The target was cytidine deaminase from Desulforhabdus.

Target sequence: MSKDQYYLRIAQAVASESKCLSRQIGAILVKDKSIISTGYNGPPRGVPHCNERYTCDAYLLESLEKVNGPREYDTTICPRRAMGFGSGEGLHFCIASHAEVNCINNAARQGIATFGSTMYLSCDILPCKSCLCEIINAGIQEVVVVEYNPYDRTSLFLIEHSGLRIRTYE

Starting nanobody, numbered sequentially along its chain: EVKLVESGGGLVQPGGSLRLSCAASGSNSKLYLMGWYRQTPGKQRDLVADILTSDDALYGDSVKGRFTISRDNTKNTVYLQMNSLKPEDTAVYYCYGKKLLHDEYWGQGTQVTVSS

Predicted starting complex, target first:
């Protein structure tokens, strides 16, 4: 097993802790062959997970009732999908922080420097522009992904001008 | 190694339509960017259109509204639907792709001729 495949397995294990009803994404930071941080996508600490929002989020419930009428909801369905939104739509109903950002902030909470590290992601899409800004300014020098799929033209512009290296797992 | 193979060129009358196709083959042939450039003799290659795996498309000014680019990610194939063709569209059309930021792949080109 290559070192890359070892780190991919760990990022996937991190992803398995995500309770997101849409996608489960894991991130790890590695520096000097040591894992210095991990993160998975999800709501901020102390905030109810999306399956729990169907019983405790009055704004969401009111919005769902307006679209669908009164009913019982399948709590295993992402609230955005329950509203009828597709990929990238209705993001104002999403409360999850991204795996990339959570990974960086977990290092910050522990006072661990991220400069010069490599981020390994369990996903097959490159980070969005917001996550790229965070990654670049955190001094992370390399991102490793399952597949080289740019998020959009704006994210590609950031990659092209930043000196950030992005590669796929070997 | 990635190999790009174009098809669909030919001779067409003004106002006509053509559809170009380009398939990428070879191990690890997934390309995040695929598209088309065109070249007339004595001139530089000009961007016609390109498209990301997300279907985010970009068009050259001279073809906006007349040409439509699309792709099939499962076949690693890009298409160019060319409508309302003009004599000025006469050129060799090259398929173009990128697998990573710093690599480039080019097809051998296909001739499109628009004339009476």
């Amino acid at each position: 097993m290559s070192k890359d495949q070892y780190y991919l397995r760990i990022a996937q294990a991190v992803a398995s802790e995500s309770k997101c009803l849409s996608r489960q994404i894991g991130a790890i930071l590695v520096k000097d062959k040591s894992i210095i941080s991990t993160g998975y996508n999800g709501p901020p600490r102390g905030v109810p997970h999306c399956n729990e929002r169907y019983t405790c989020d009055a704004y969401l419930l009111e919005s769902l009732e307006k679209v669908n009428g009164p009913r019982e909801y399948d709590t295993t369905i992402c609230p955005r999908r329950a509203m009828g939104f597709g990929s990238g739509e209705g993001l104002h109903f999403c409360i999850a922080s991204h795996a990339e950002v959570n990974c960086i902030n977990n290092a910050a909470r522990q006072g661990i420097a991220t400069f010069g590290s490599t981020m390994y992601l369990s996903c097959d899409i490159l980070p969005c522009k917001s996550c790229l800004c965070e990654i670049i300014n955190a001094g992370i020098q390399e991102v490793v992904v399952v597949e080289y799929n740019p998020y959009d033209r704006t994210s590609l512009f950031l990659i092209e001008h930043s000196g950030l290296r992005i590669r796929t797992y070997e | 190694e990635v190999k790009l193979v174009e098809s669909g060129g030919g001779l067409v009358q003004p106002g006509g339509s053509l559809r170009l196709s380009c398939a990428a083959s070879g191990s690890n042939s997934k390309l995040y960017l695929m598209g088309w450039y065109r070249q007339t003799p004595g001139k530089q290659r000009d961007l016609v259109a390109d498209i990301l795996t997300s279907d985010d498309a970009l068009y050259g000014d001279s073809v906006k509204g007349r040409f439509t680019i699309s792709r099939d990610n499962t076949k690693n194939t890009v298409y160019l639907q060319m409508n309302s063709l003009k004599p000025e569209d006469t050129a060799v059309y090259y398929c173009y792709g990128k697998k990573l930021l710093h690599d480039e792949y080019w097809g051998q080109g296909t001739q499109v001729t628009v004339s009476s």

All structures and binding changes described here were computed, not measured in the lab.

## Step 1: Y32W + D50T + L52D + T53A

In the binder's CDR1, Y32 lay against target Y148, P150 and L156. In CDR2, D50 formed a salt bridge with target R153, L52 contacted D152, R153 and L156, and T53 hydrogen-bonded to N149.

Relative to the parent sequence, this combination was predicted to bind far worse and was discarded. The model could not place the binder reliably, and no single edit could be blamed.

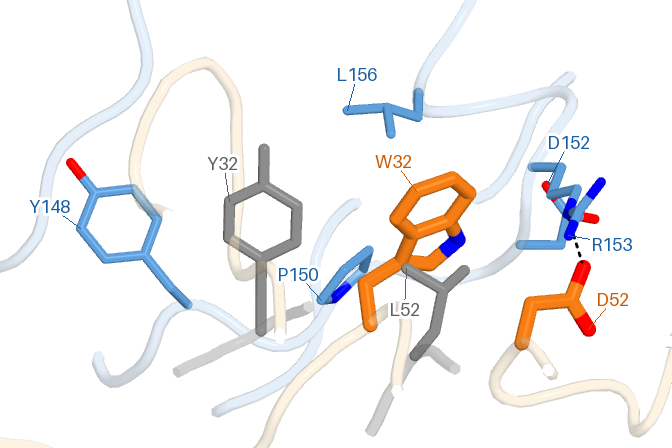
Y32W and L52D are shown with target Y148, P150, D152, R153 and L156, with old side chains gray, new ones orange and target residues blue. Here and below, any dashes link polar atoms that lie close in one sampled model; the text goes by what most predictions agree on, which may be fewer bonds.

## Step 2: D56S

Binder D56, in CDR2, held target R153 through a salt bridge, packing and a backbone hydrogen bond.

If tested, D56S would be expected to finish about level with the parent sequence, which was retained. Serine kept the backbone bond and made its own hydrogen bond to R153, while binder L58 settled against that arginine. A negative charge at 56 therefore seemed dispensable.

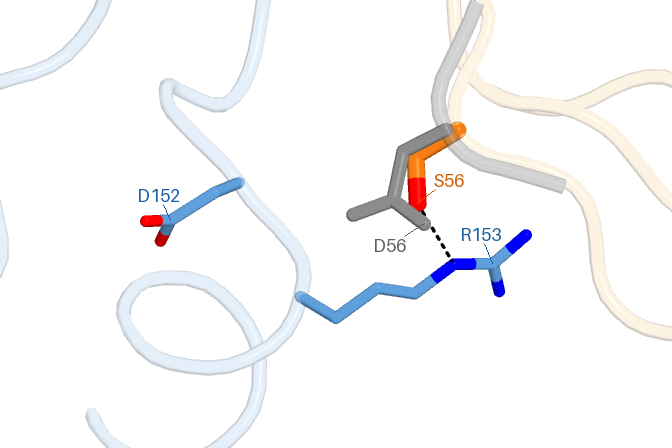
D56S is shown beside target D152 and R153.

## Step 3: Y32F + S54R

Binder Y32 rested on target Y148, P150 and L156, while S54 in CDR2 only grazed Y151.

As a result of Y32F + S54R, predicted affinity was gained, and both edits were carried forward. F32 preserved the ring's contacts without the hydroxyl. R54 reached target I125, N149 and Y151 and hydrogen-bonded to the Y151 backbone, while binder T53 traded its bond to N149 for packing. Arginine's reach was a plausible cause, though neither edit was tried alone.

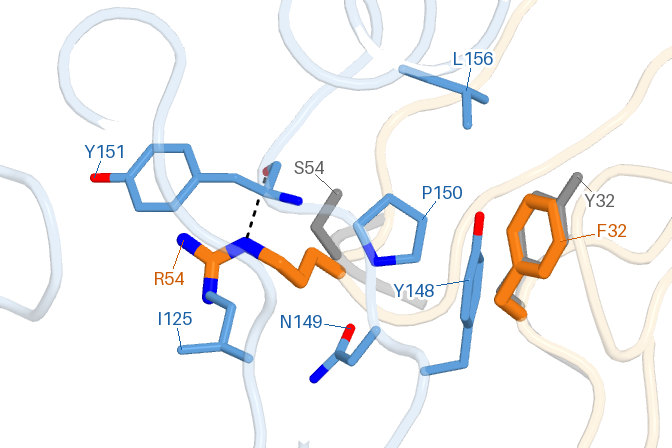
Y32F and S54R are shown among target I125, Y148, N149, P150, Y151 and L156.

## Step 4: D56G + K98R + L100D + L101Q

Binder D56 still paired with target R153. In CDR3, K98 had no stable partner, L100 touched target Y148, and L101 lay against I159 and E160.

Compared with the parent sequence, this set was predicted to bind better, and all four edits were adopted. G56 kept the backbone bond to R153, and D100 stayed against Y148. R98 formed a salt bridge with E160. Q101 contacted Y148, I159 and R165 and hydrogen-bonded to the backbone of L164 and I166. These polar links may have anchored CDR3, but individual contributions were unresolved.

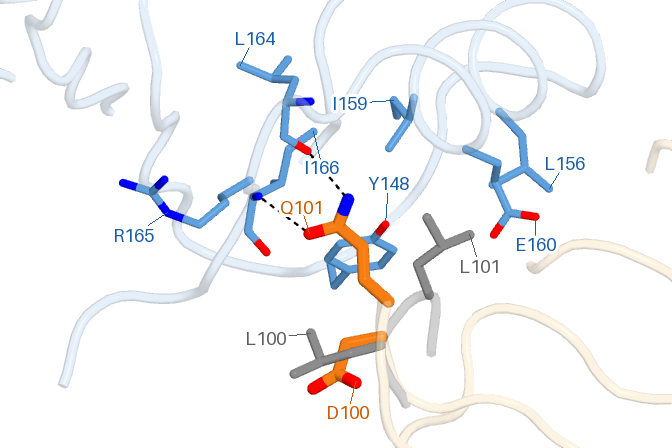
L101Q and L100D are shown with target Y148, L156, I159, E160, L164, R165 and I166.

## Step 5: R54T + G56N

In this parent sequence, binder R54 leaned on target I125, and G56 made a backbone hydrogen bond to R153.

In a test, the pair would be expected to fall behind the parent sequence, so it was dropped. T54 lost I125 and only skimmed N149, P150 and Y151. N56 added packing and hydrogen bonding with R153, while binder L58 lost touch with it. The shorter reach at 54 may have been responsible, although N56 could not be excluded.

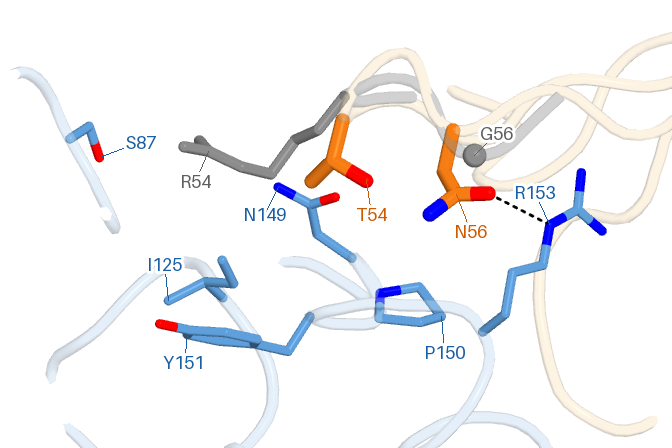
R54T and G56N are shown near target S87, I125, N149, P150, Y151 and R153.

## Step 6: A57Q

Binder A57, in CDR2, made only glancing contact with target R153.

With A57Q, predicted affinity was essentially neither gained nor lost, and alanine stayed. Glutamine remained just as marginal, suggesting that a longer side chain found little to hold here.

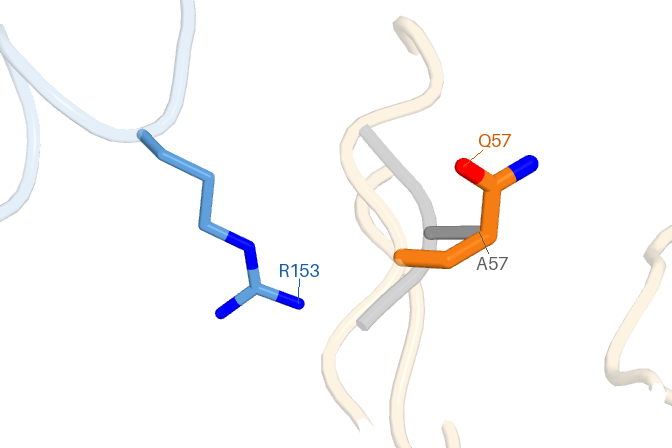
A57Q is shown next to target R153.

## Step 7: F32V

The ring of binder F32 spanned target Y148, P150 and L156.

Relative to the parent sequence, F32V was predicted to bind far worse and was rejected. Valine touched Y148 and P150 but missed L156, and binder T53 lost its packing with N149. The small, branched side chain probably left this hydrophobic patch underfilled.

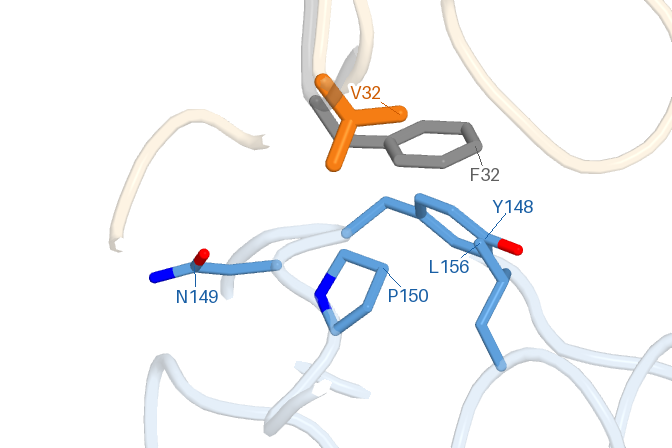
F32V is shown with target Y148, N149, P150 and L156.

## Step 8: F32L

The next edit put leucine in place of the same binder ring, which covered target Y148, P150 and L156.

If tested, F32L would be expected to trail the parent sequence by a wide margin, so phenylalanine remained. No dependable binding arrangement emerged. Together with valine, this suggested that hydrophobicity alone was insufficient and that a flat aromatic face mattered.

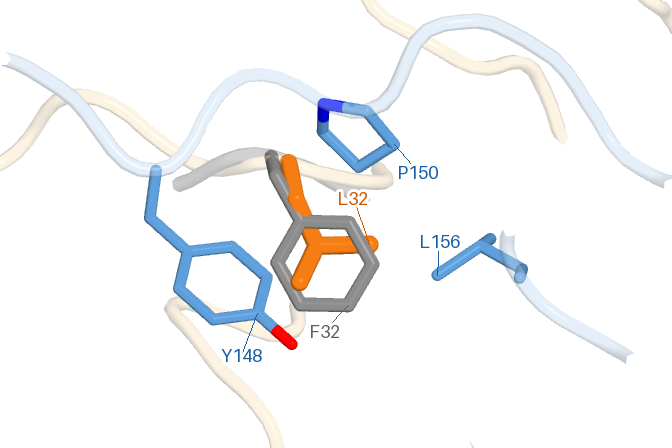
F32L is shown with target Y148, P150 and L156.

## Step 9: A57P

Binder A57 still sat at the fringe of target R153.

As a result of A57P, modelled affinity rose, and proline entered the parent sequence. P57 itself hardly met R153. Nearby, however, binder D55 gained packing with D152 and R153 and a hydrogen bond to the R153 backbone, while binder L52 released D152 and L58 released R153. Proline restricts backbone motion, so it may have helped by shaping CDR2, which glutamine would not have done.

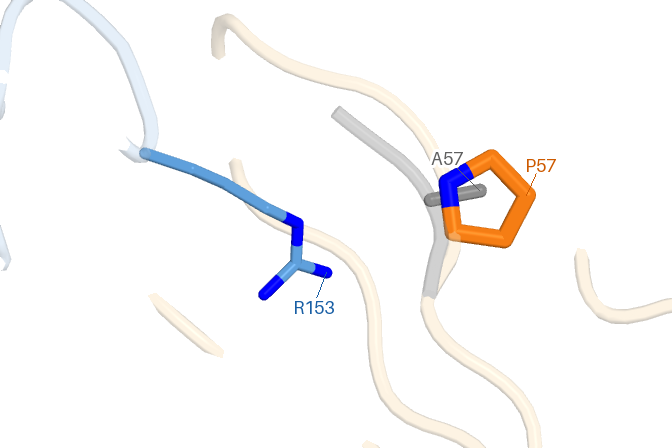
A57P is shown next to target R153.

## Step 10: D55Y

Binder D55 nestled against target D152 and R153 and bonded to the R153 backbone, although its negative charge lay close to that of D152.

Against the parent sequence, D55Y was predicted to bind much more weakly and was set aside. Tyrosine still contacted both residues but lost the hydrogen bond. That bond, or aspartate's compact shape, apparently mattered more than relief from charge repulsion.

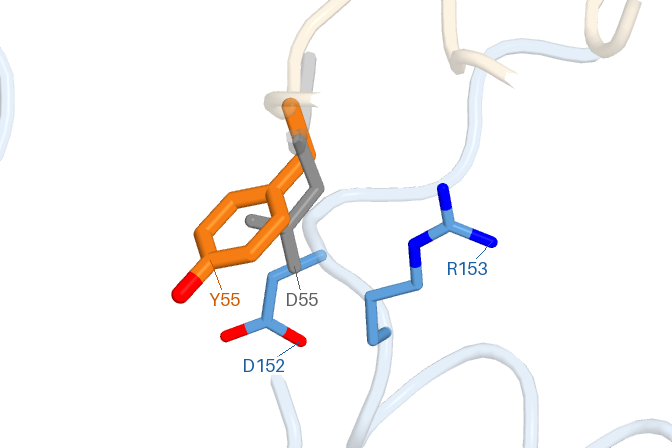
D55Y is shown beside target D152 and R153.

## Step 11: F32S + D50N + L52M + K99R

Binder F32 covered target Y148, P150 and L156, D50 paired with R153, and L52 contacted R153 and L156. K99, in CDR3, just brushed Y148.

If tested, this variant would be expected to land far behind the parent sequence, and it was not kept. S32 lost L156, and N50 replaced the salt bridge with a hydrogen bond. M52 added P150 and D152, while R99 stayed peripheral. Losing the ring fitted the earlier results at 32, but the other edits could also have contributed.

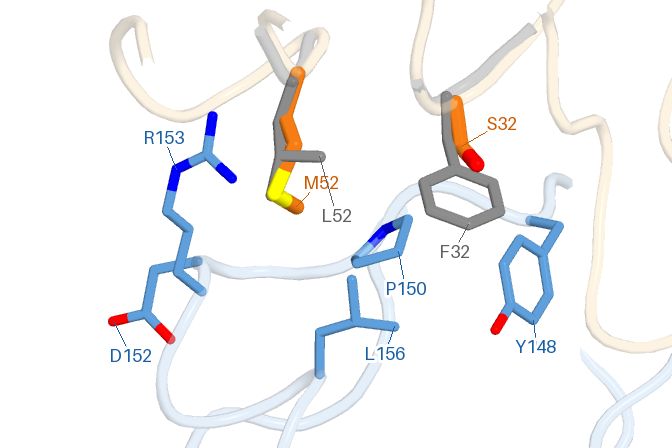
L52M and F32S are shown with target Y148, P150, D152, R153 and L156.

## Step 12: R98H

Binder R98 formed a salt bridge with E160 on the target's helix.

With R98H, computed affinity was lost, so arginine was retained. Histidine made no lasting target contact. Since lysine had also lacked one, both arginine's reach and its charge probably mattered.

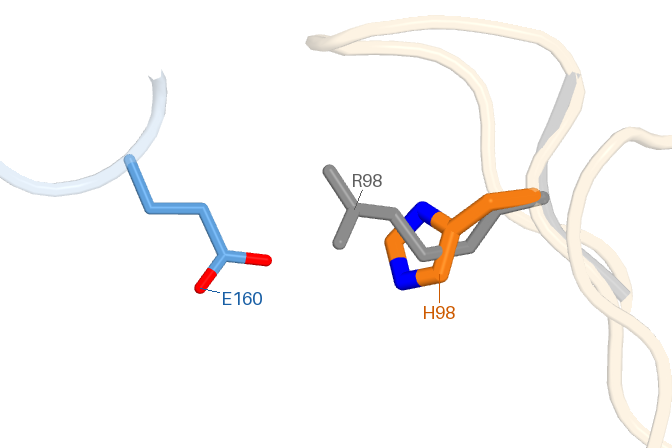
R98H is shown near target E160.

## Step 13: L52F

Binder L52 fitted against R153 and L156 of the same target helix.

Relative to the parent sequence, L52F was predicted to bind worse and was discarded. Phenylalanine added contacts with target P150 and D152, but binder Q101 lost touch with R165. The larger ring may have shifted the binder's seating, though the contacts gave no clear explanation.

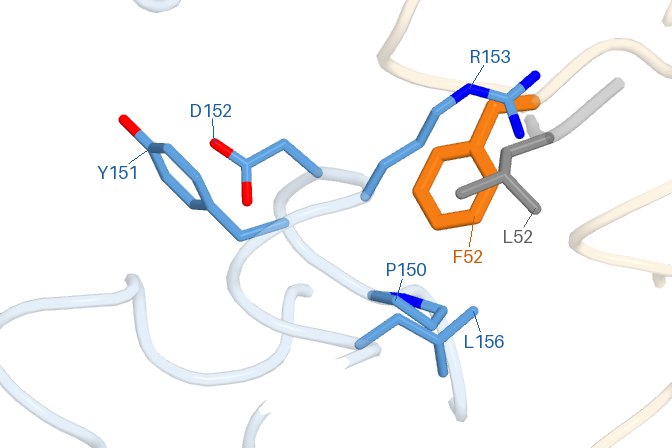
L52F is shown among target P150, Y151, D152, R153 and L156.

## Step 14: Q101P

Binder Q101 touched target Y148, I159, R165 and I166 and hydrogen-bonded to the backbone of L164 and I166.

In a test, Q101P would be expected to come out behind the parent sequence, so glutamine stayed. Proline retained only Y148. Being short and unable to donate hydrogen bonds, it likely removed an anchor at the target's strand.

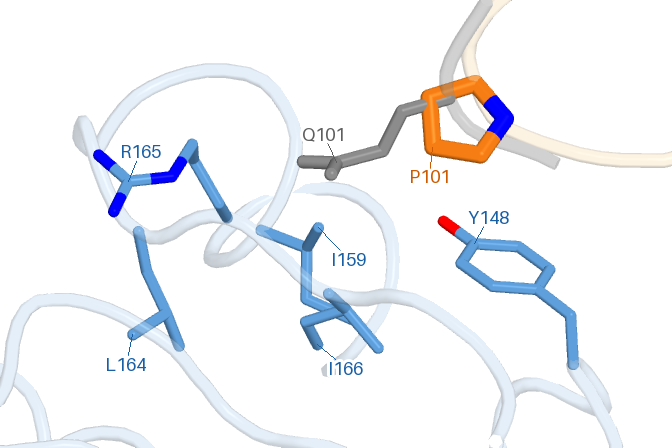
Q101P is shown with target Y148, I159, L164, R165 and I166.

## Step 15: K30Y + I51L

Binder K30, in CDR1, had begun in a salt bridge with target E147 but now only grazed it. I51, in CDR2, scarcely reached R153.

As a result of K30Y + I51L, predicted affinity fell, and neither edit was kept. Y30 skimmed E147, Y148 and N149, and L51 remained marginal. Binder L52 regained D152, while Q101 lost R165. These small shifts did not clearly explain the result.

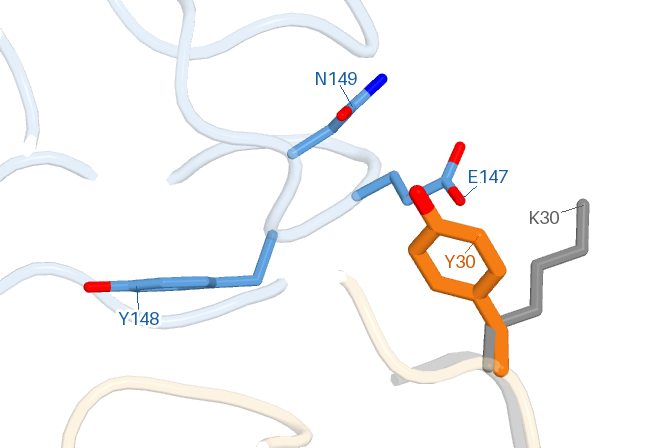
K30Y is shown near target E147, Y148 and N149.

## Step 16: L52G + G56S

Binder L52 rested against target R153 and L156, and G56 made a backbone hydrogen bond to R153.

Compared with the parent sequence, this pair was predicted to bind far worse and was rejected. G52 lost L156 and almost all contact with R153, whereas S56 kept the backbone bond. Serine at 56 had been tolerated in an earlier background, making the missing leucine the likelier cause.

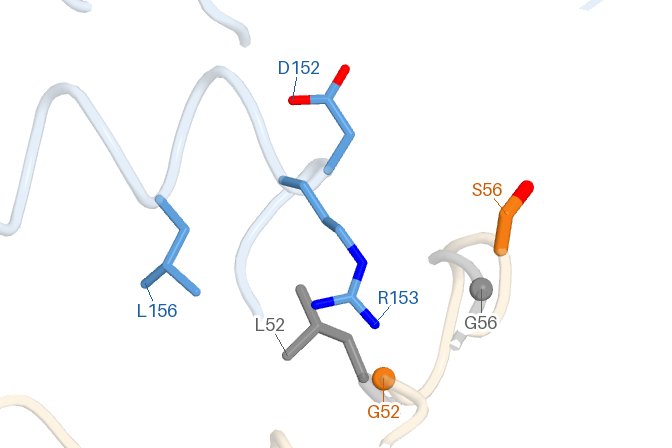
L52G and G56S are shown with target D152, R153 and L156.

## What the predictions favored

The best design carried Y32F + S54R + D56G + A57P + K98R + L100D + L101Q and was predicted to bind far better than the starting nanobody, with a confidently modelled interface.

Final sequence: EVKLVESGGGLVQPGGSLRLSCAASGSNSKLFLMGWYRQTPGKQRDLVADILTRDGPLYGDSVKGRFTISRDNTKNTVYLQMNSLKPEDTAVYYCYGRKDQHDEYWGQGTQVTVSS

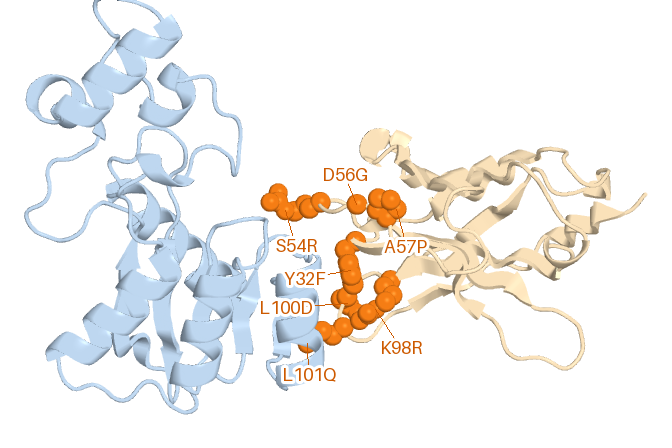
The whole final complex is shown with the target pale blue, the binder pale orange and side chains that differ from the start as orange spheres.

The predictions favored an aromatic ring at binder position 32, covering target Y148, P150 and L156, with a medium-sized leucine at 52 against R153 and L156. Around target R153, they favored D55 hydrogen-bonding to its backbone and proline at 57, probably for loop shape. Binder D50 supplied a salt bridge to R153 but was never edited alone, while position 56 needed no charge.

Long polar side chains were preferred farther out: binder R98 for target E160, Q101 for the backbone of L164 and I166, and, less certainly, R54 for I125 and Y151. The predictions argued against aliphatic replacements at 32, bulky rings at 52 or 55, and shortening the side chains that reached these polar partners.